Designing a nanobody against the S4 domain-containing protein YaaA

The target is the S4 domain-containing protein YaaA from the Terrabacteria group, and the binder is a nanobody. Every structure and every effect on binding here comes from computer prediction, not measurement.

Target sequence: MEKITTEYITLQQFLKFSGIAQTGGEAKIFVKEKEIYVNDEKENRRGRKLYPGDKVKVDGKTFEVL

Starting nanobody: EVQLAESGGGLVEPGGSLRLSCAASGRFRRILTMGWGRQAPGKQRELVATIDSGGSTNYVDSVKGRFTISRDNAKNTVYLQMNSLKPEDTAVYYCNALFEVSPDIEAFSWGQGTQVTVSS

Predicted starting complex, target first:
């Protein structure tokens, strides 16, 4: 197995992977327009780093980063 | 609780092919979306391809026509067929998955990654 480094993903990457946003441009807009919370704090930066243990609330759902 | 195990990375010449696999295991109700991301040295991680539970796919423009994502729901496994590889594809490739844990809770996870090196 090759050396592997994983630490976080960004909110933008999460929004795209989950299907909430289709593009980085949509993700940029959605962090401003949607009520997105990370660890119960409103988040409006698409570059926010999400680490294991973080929780994202968006579109009425809670997502846990493992 | 949940594990993602990548395999299939390696060293390949430009123009060559590799097939990545990732199996999901652990405690979850079902897998919603599976996919692949990659991180090249000195660069930010980027999403490469996704496939949802209904089979709908998305790709980053730089891999369209060369990479194909697929999944085997019976095995909880996602694959990435990488053809016509270029040096620019060199990166650690990470399996990503979105799980339903309970009706109101979803979880996102990624694997440890597998190195893909494209060099002559």

Residues are numbered sequentially along each chain, not by an antibody scheme. In the starting model, the binder's CDR3 lies along the target's last strand: E106 pairs its backbone with target T62 and E64, and F108 with target E64 and L66. Binder T33, L47, T50, N96, L98 and F108 gather around F17 on a target helix, while framework residues Y94 and W110 meet the target's N-terminal stretch.

Each step tests a binder mutation against the reference, meaning the best design so far.

Step 1. Hypothetically, would S109Q, in CDR3, make this binder worse at binding the target or better? Result: Neither, by prediction. Serine rests against L66, the target's last residue, and glutamine does the same. The longer polar side chain finds no new partner, and the starting design remains the reference.

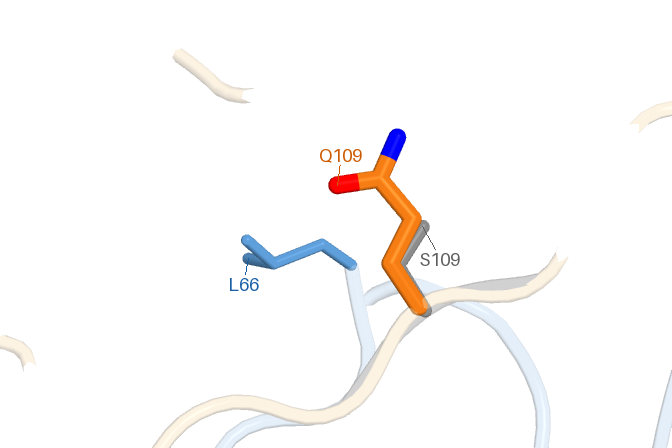
S109Q beside target L66, with the old side chain in gray, the new one in orange and target residues in blue. Only one of the repeated predictions is pictured each time, with dashes for its possible hydrogen bonds; the text follows the consensus of the predictions, so the two can differ.

Step 2. What is the expected effect of G35L, in CDR1, on binding? Result: It is expected to diminish binding greatly. Glycine only grazes target F17, and with leucine the model finds no reliable way to seat the binder. A side chain here probably takes up room that F17 or neighboring binder residues need.

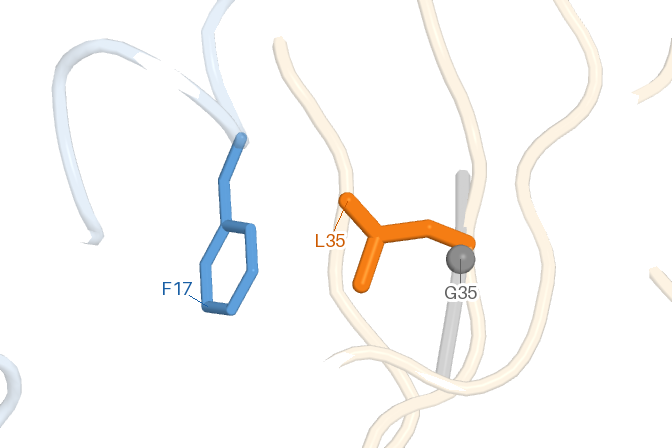
G35L with target F17.

Step 3. Suppose A107E were present in CDR3. Would this binder become a poorer binder of the target? Result: Yes, a far poorer one in the prediction. Alanine lies against target L66, between the binder residues that pair with the target's strand. With glutamate, no dependable complex emerges. One possible cause is repulsion from target E64 or the carboxylate that ends the target chain.

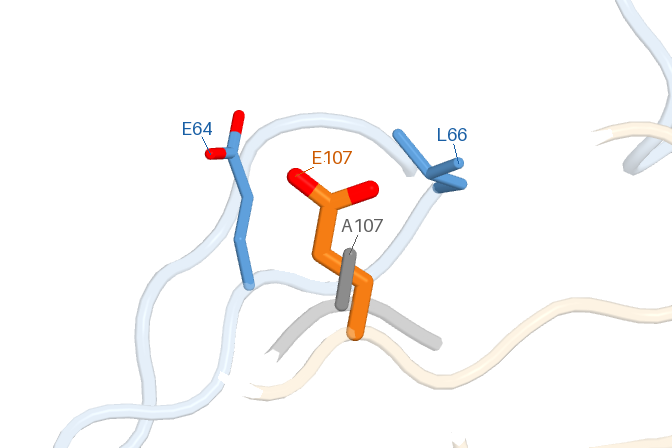
A107E with target E64 and L66.

Step 4. Does the S109D variant retain, exceed or fall short of the reference's binding? Result: It is predicted to fall short. Serine's contact with target L66 gives way to an uncertain binding arrangement. Since neutral glutamine is tolerated here, the negative charge is a plausible culprit, as at position 107.

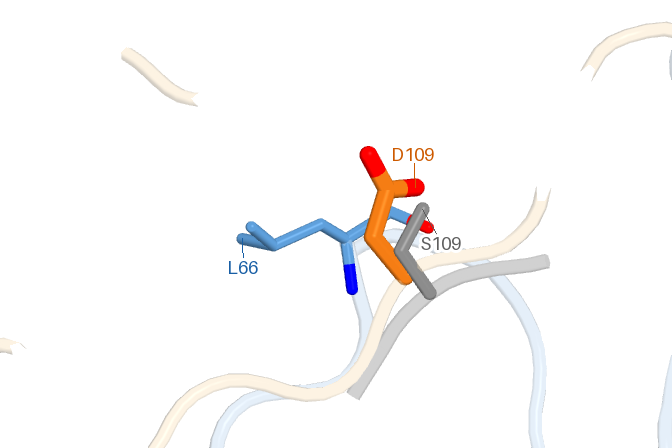
S109D with target L66.

Step 5. Where does the F99W variant, changed in CDR3, land relative to the reference? Result: Above it in predicted binding. Phenylalanine has no consistent contact with the target, whereas tryptophan reaches target L66. The larger ring system likely helps by covering this hydrophobic side chain. F99W is carried forward.

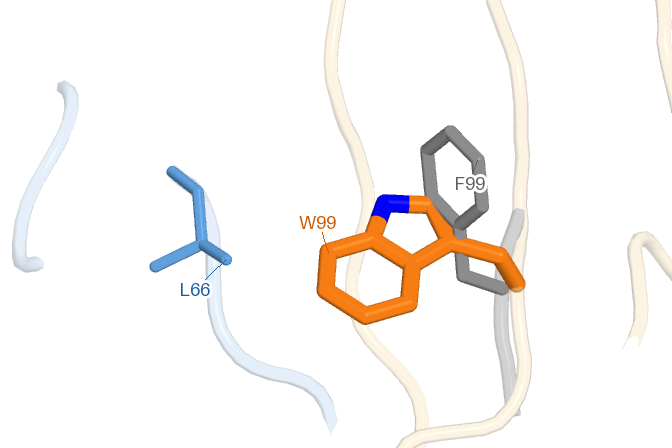
F99W with target L66.

Step 6. Does E106Y, in CDR3, improve binding to the target? Result: Yes, the model predicts so. Glutamate forms a salt bridge with target K61. Tyrosine gives that up and lies against K61 instead, keeping the contact with target F63 and the backbone pairing with T62 and E64. An aromatic ring can suit the greasy stem of a lysine.

The binder also shifts. Its T33 now touches target S18 and hydrogen-bonds to that residue's backbone, and its N58 bonds to the backbone of target Q22. Binder T33, N96 and L98 ease away from target F17. The gain may come from the ring, the new seating or both. E106Y joins F99W in the reference.

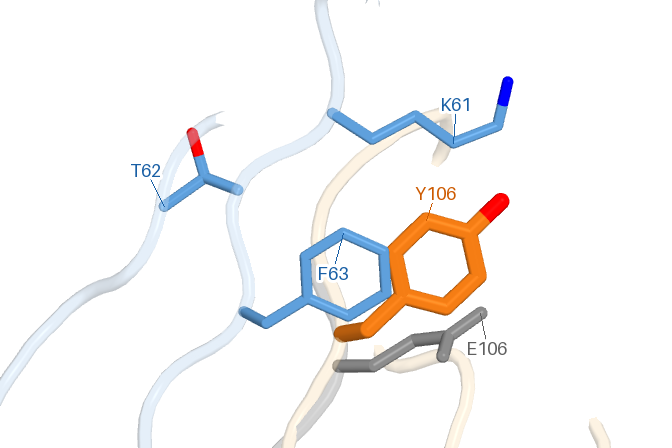
E106Y with target K61, T62 and F63.

Step 7. Would F108I, in CDR3, make binding worse or better? Result: Much worse, as modelled. Phenylalanine nestles among target I9, F14 and F17. Isoleucine keeps the backbone pairing and touches F14 and F17, but no longer reaches I9. The binder shifts, losing the T33 and N58 hydrogen bonds, and a new salt bridge from binder R45 to target E7 does not make up the loss. This hydrophobic site seems to need the full ring.

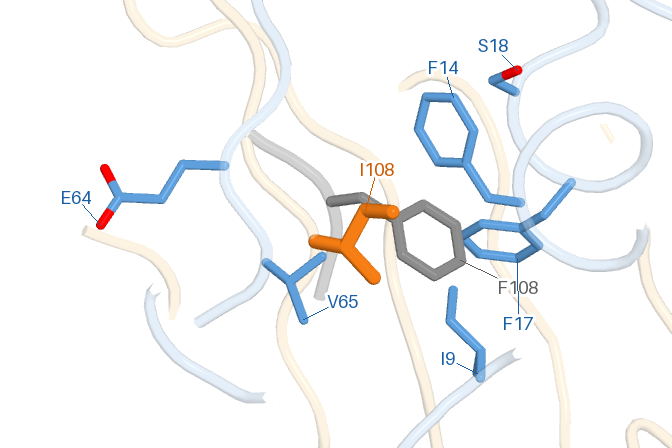
F108I with target I9, F14, F17, S18, E64 and V65.

Step 8. In short, what should L98I, in CDR3, do to binding? Result: It is expected to diminish binding. Both side chains touch target S18 and F63, but in the variant, binder T33 leaves target S18 and binder N58 loses its bond to target Q22. Isoleucine branches closer to the backbone, which may disturb the fit enough to affect the other loops.

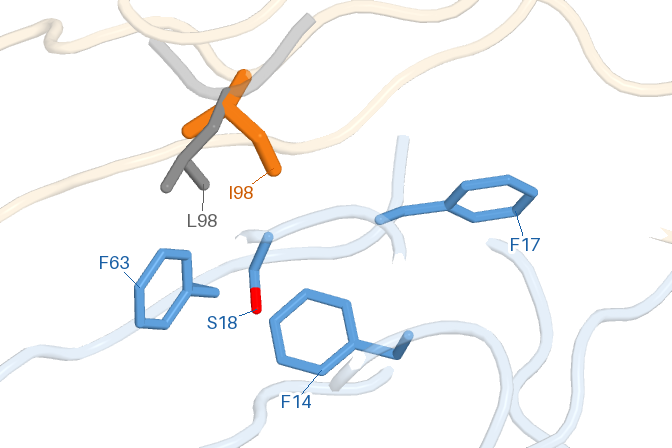
L98I with target F14, F17, S18 and F63.

Step 9. With N58R in CDR2, would the nanobody become a poorer binder? Result: Yes, it is predicted to be poorer. Asparagine hydrogen-bonds to the backbone of target Q22. Arginine keeps that bond, adds bonding to the Q22 side chain and packs against it. The contacts do not explain the decline, a reminder that extra interactions need not add up to a better design.

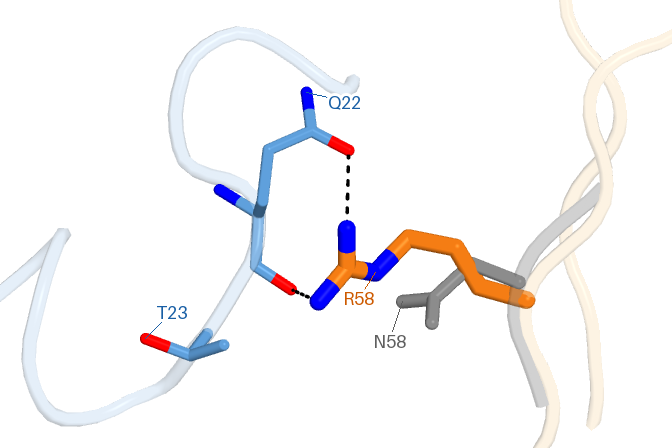
N58R with target Q22 and T23.

Step 10. Does the T50Y variant, changed in CDR2, retain, exceed or fall short of the reference's binding? Result: It falls short in the prediction. In the reference, threonine only brushes target K16 and F17. Tyrosine presses on F17, and binder T33 and N96 also engage it, but T33 lets go of target S18 and binder R45 loses its backbone bond to target Q13. The large ring appears to buy local contact at the expense of the wider fit.

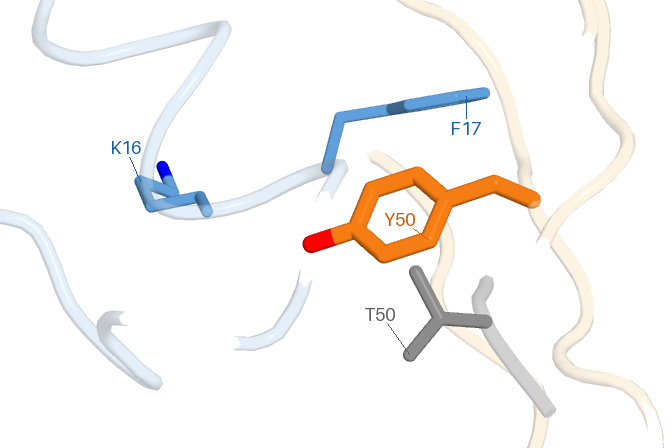
T50Y with target K16 and F17.

Step 11. Where does the S109I variant land relative to the reference? Result: Below it in computed binding. Isoleucine touches target L66 just as serine does, and binder W99 settles more steadily on L66, so the contacts leave the drop unexplained. Glutamine's tolerance in the starting design argues against size alone, though branching next to the backbone could matter.

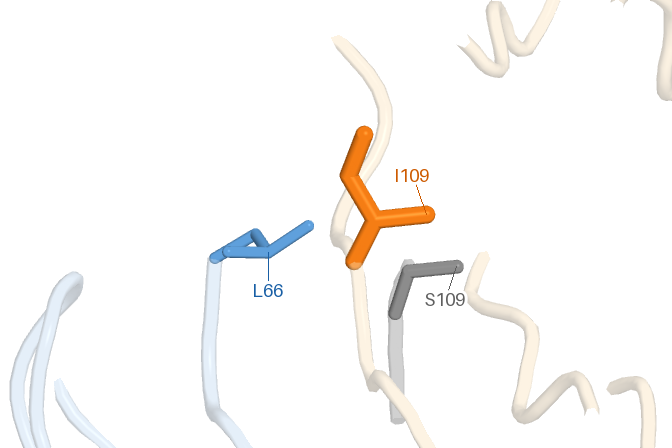
S109I with target L66.

Step 12. Does N58L improve binding to the target? Result: No, it is predicted to make binding worse. Leucine leans on target Q22 but has no polar group to replace asparagine's bond to that backbone. Since arginine keeps the bond and also fares worse, the position may favor a side chain that is both compact and polar.

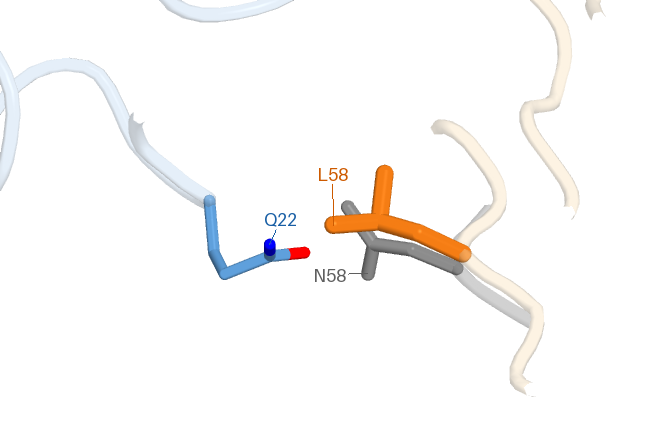
N58L with target Q22.

Step 13. Would the binder do worse or better with T33R in CDR1? Result: Worse, according to the model. Threonine touches target S18 and hydrogen-bonds to its backbone. Arginine spreads over target F17 and S18 without that bond. Binder N96 gains contact with F17, but W110 loses it, and N58 loses its bond to target Q22. A long side chain probably cannot sit as closely against the end of the helix.

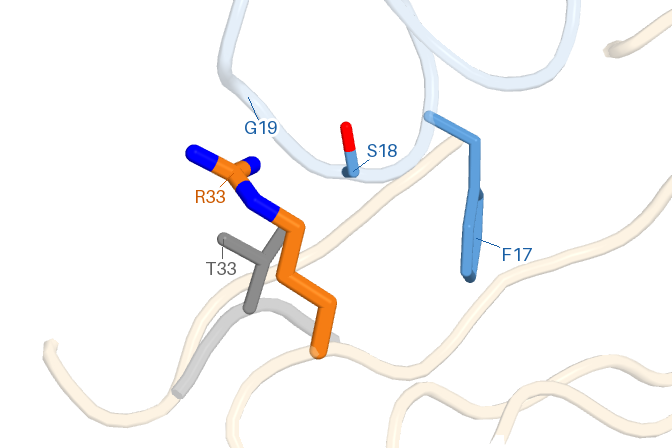
T33R with target F17, S18 and G19.

Step 14. What effect on binding is expected from F108S? Result: A large loss is expected. Serine preserves the backbone pairing with target E64 and L66 but gives up all of the ring's packing on I9, F14 and F17. The binder shifts, and its T33 leaves target S18. Together with step 7, this suggests that strand pairing cannot compensate for an underfilled hydrophobic site.

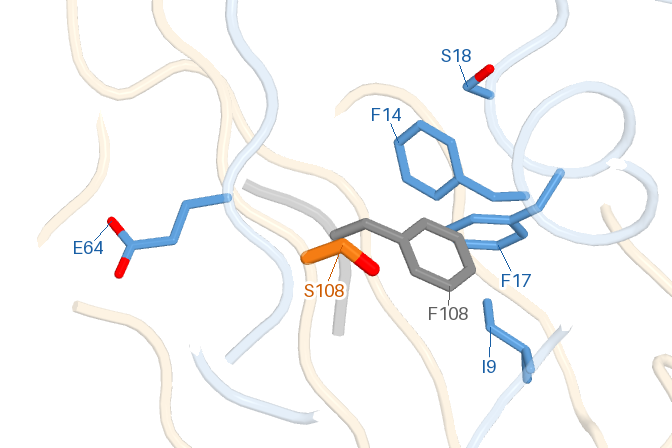
F108S with target I9, F14, F17, S18 and E64.

Step 15. Suppose T33Y were present. Would the nanobody bind the target more poorly? Result: Yes, far more poorly by prediction. Tyrosine lies on target S18 and G19 without threonine's backbone hydrogen bond. Binder N58 also loses its bond to target Q22, and binder D104 comes away from target K61. The bulky ring may prop the two surfaces apart.

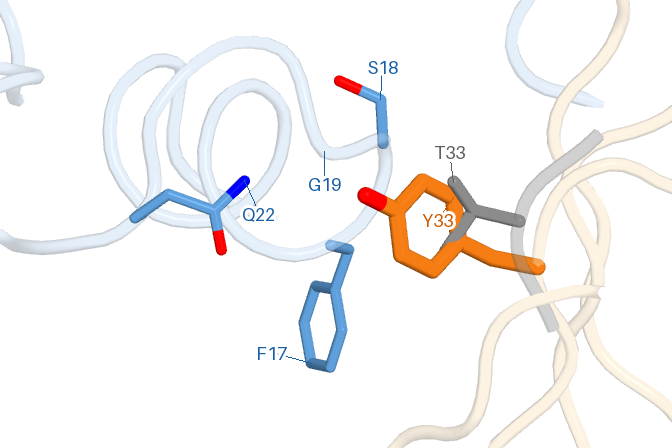
T33Y with target F17, S18, G19 and Q22.

Step 16. Does the N96R variant, changed in CDR3, retain, exceed or fall short of the reference's binding? Result: It is predicted to fall far short. Asparagine sits just at the edge of target F17, and with arginine the model cannot place the binder with any certainty. A long, charged side chain is probably hard to bury beside this hydrophobic ring.

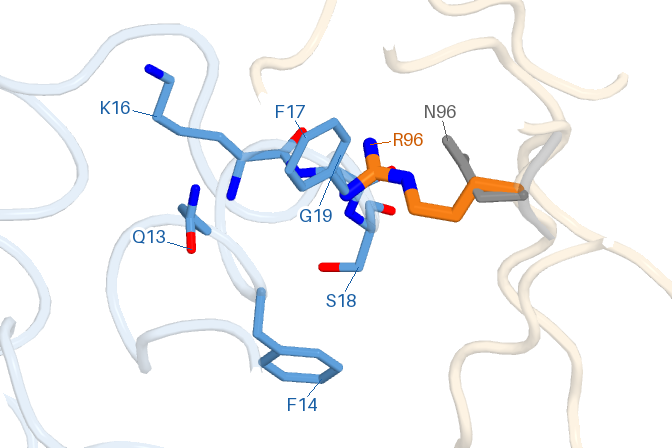
N96R laid onto the reference's pose, with target Q13, F14, K16, F17, S18 and G19.

Step 17. Where does the S109G variant land relative to the reference? Result: Above it in predicted binding. Glycine gives up most of serine's contact with target L66. Binder A107 also leaves L66, while W99 holds it more steadily. That steadier contact appears with isoleucine too, so it cannot be the whole explanation. Glycine's backbone freedom may help the loop settle. S109G is carried forward.

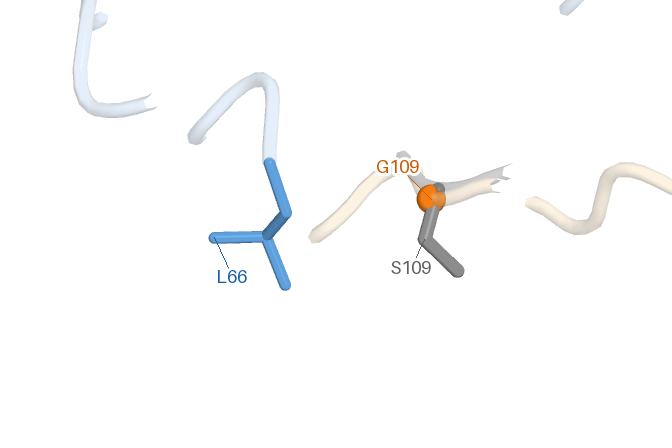
S109G with target L66.

Step 18. Does T33H improve binding to the target? Result: No, modelled binding gets worse. Histidine touches target S18 and G19 but lacks threonine's hydrogen bond to the S18 backbone. Arginine and tyrosine lose the same bond, which suggests that threonine's short reach and hydroxyl suit this spot. T33 stays.

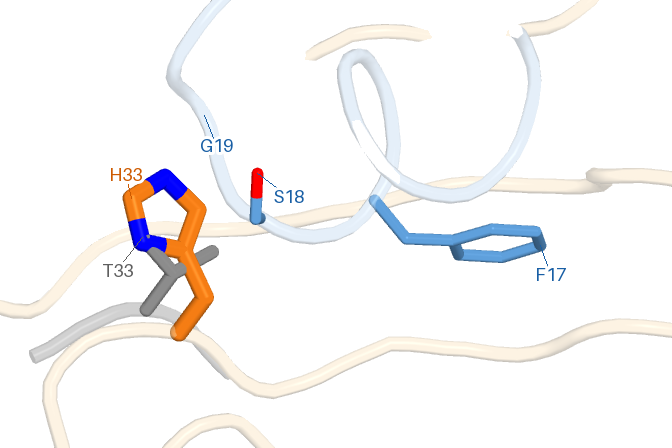
T33H with target F17, S18 and G19.

The best design overall is the one from step 17, carrying F99W, E106Y and S109G. Its predicted binding is far better than the starting design's, and its interface is modelled with confidence.

Final nanobody: EVQLAESGGGLVEPGGSLRLSCAASGRFRRILTMGWGRQAPGKQRELVATIDSGGSTNYVDSVKGRFTISRDNAKNTVYLQMNSLKPEDTAVYYCNALWEVSPDIYAFGWGQGTQVTVSS

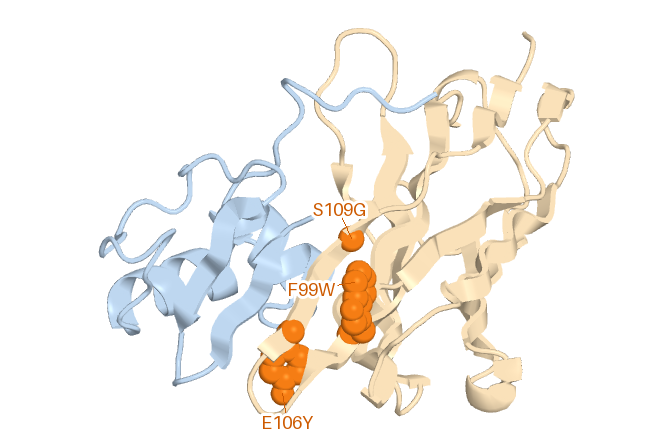
The final complex, with the target in pale blue, the binder in pale orange and the side chains that differ from the start as orange spheres.

What does this target want from a binder? The predictions favor a CDR3 that pairs its backbone with target T62, E64 and L66 and presents aromatic side chains. These are phenylalanine at 108 against target I9, F14, F17 and S18, tyrosine at 106 against target K61 and F63, and tryptophan at 99 against target L66. They also prefer leucine to isoleucine at binder position 98, and glycine at 109.

Around the target's helix, the predictions favor compact polar residues: binder T33 bonding to the backbone of target S18, and binder N58 to that of target Q22. Target F17 is already covered by binder L47, T50, F108 and W110, and the models disfavor crowding this region with larger side chains at binder positions 33, 35, 50 or 96. They likewise argue against acidic residues at 107 or 109, near the target's C-terminus, and against shrinking the ring at 108.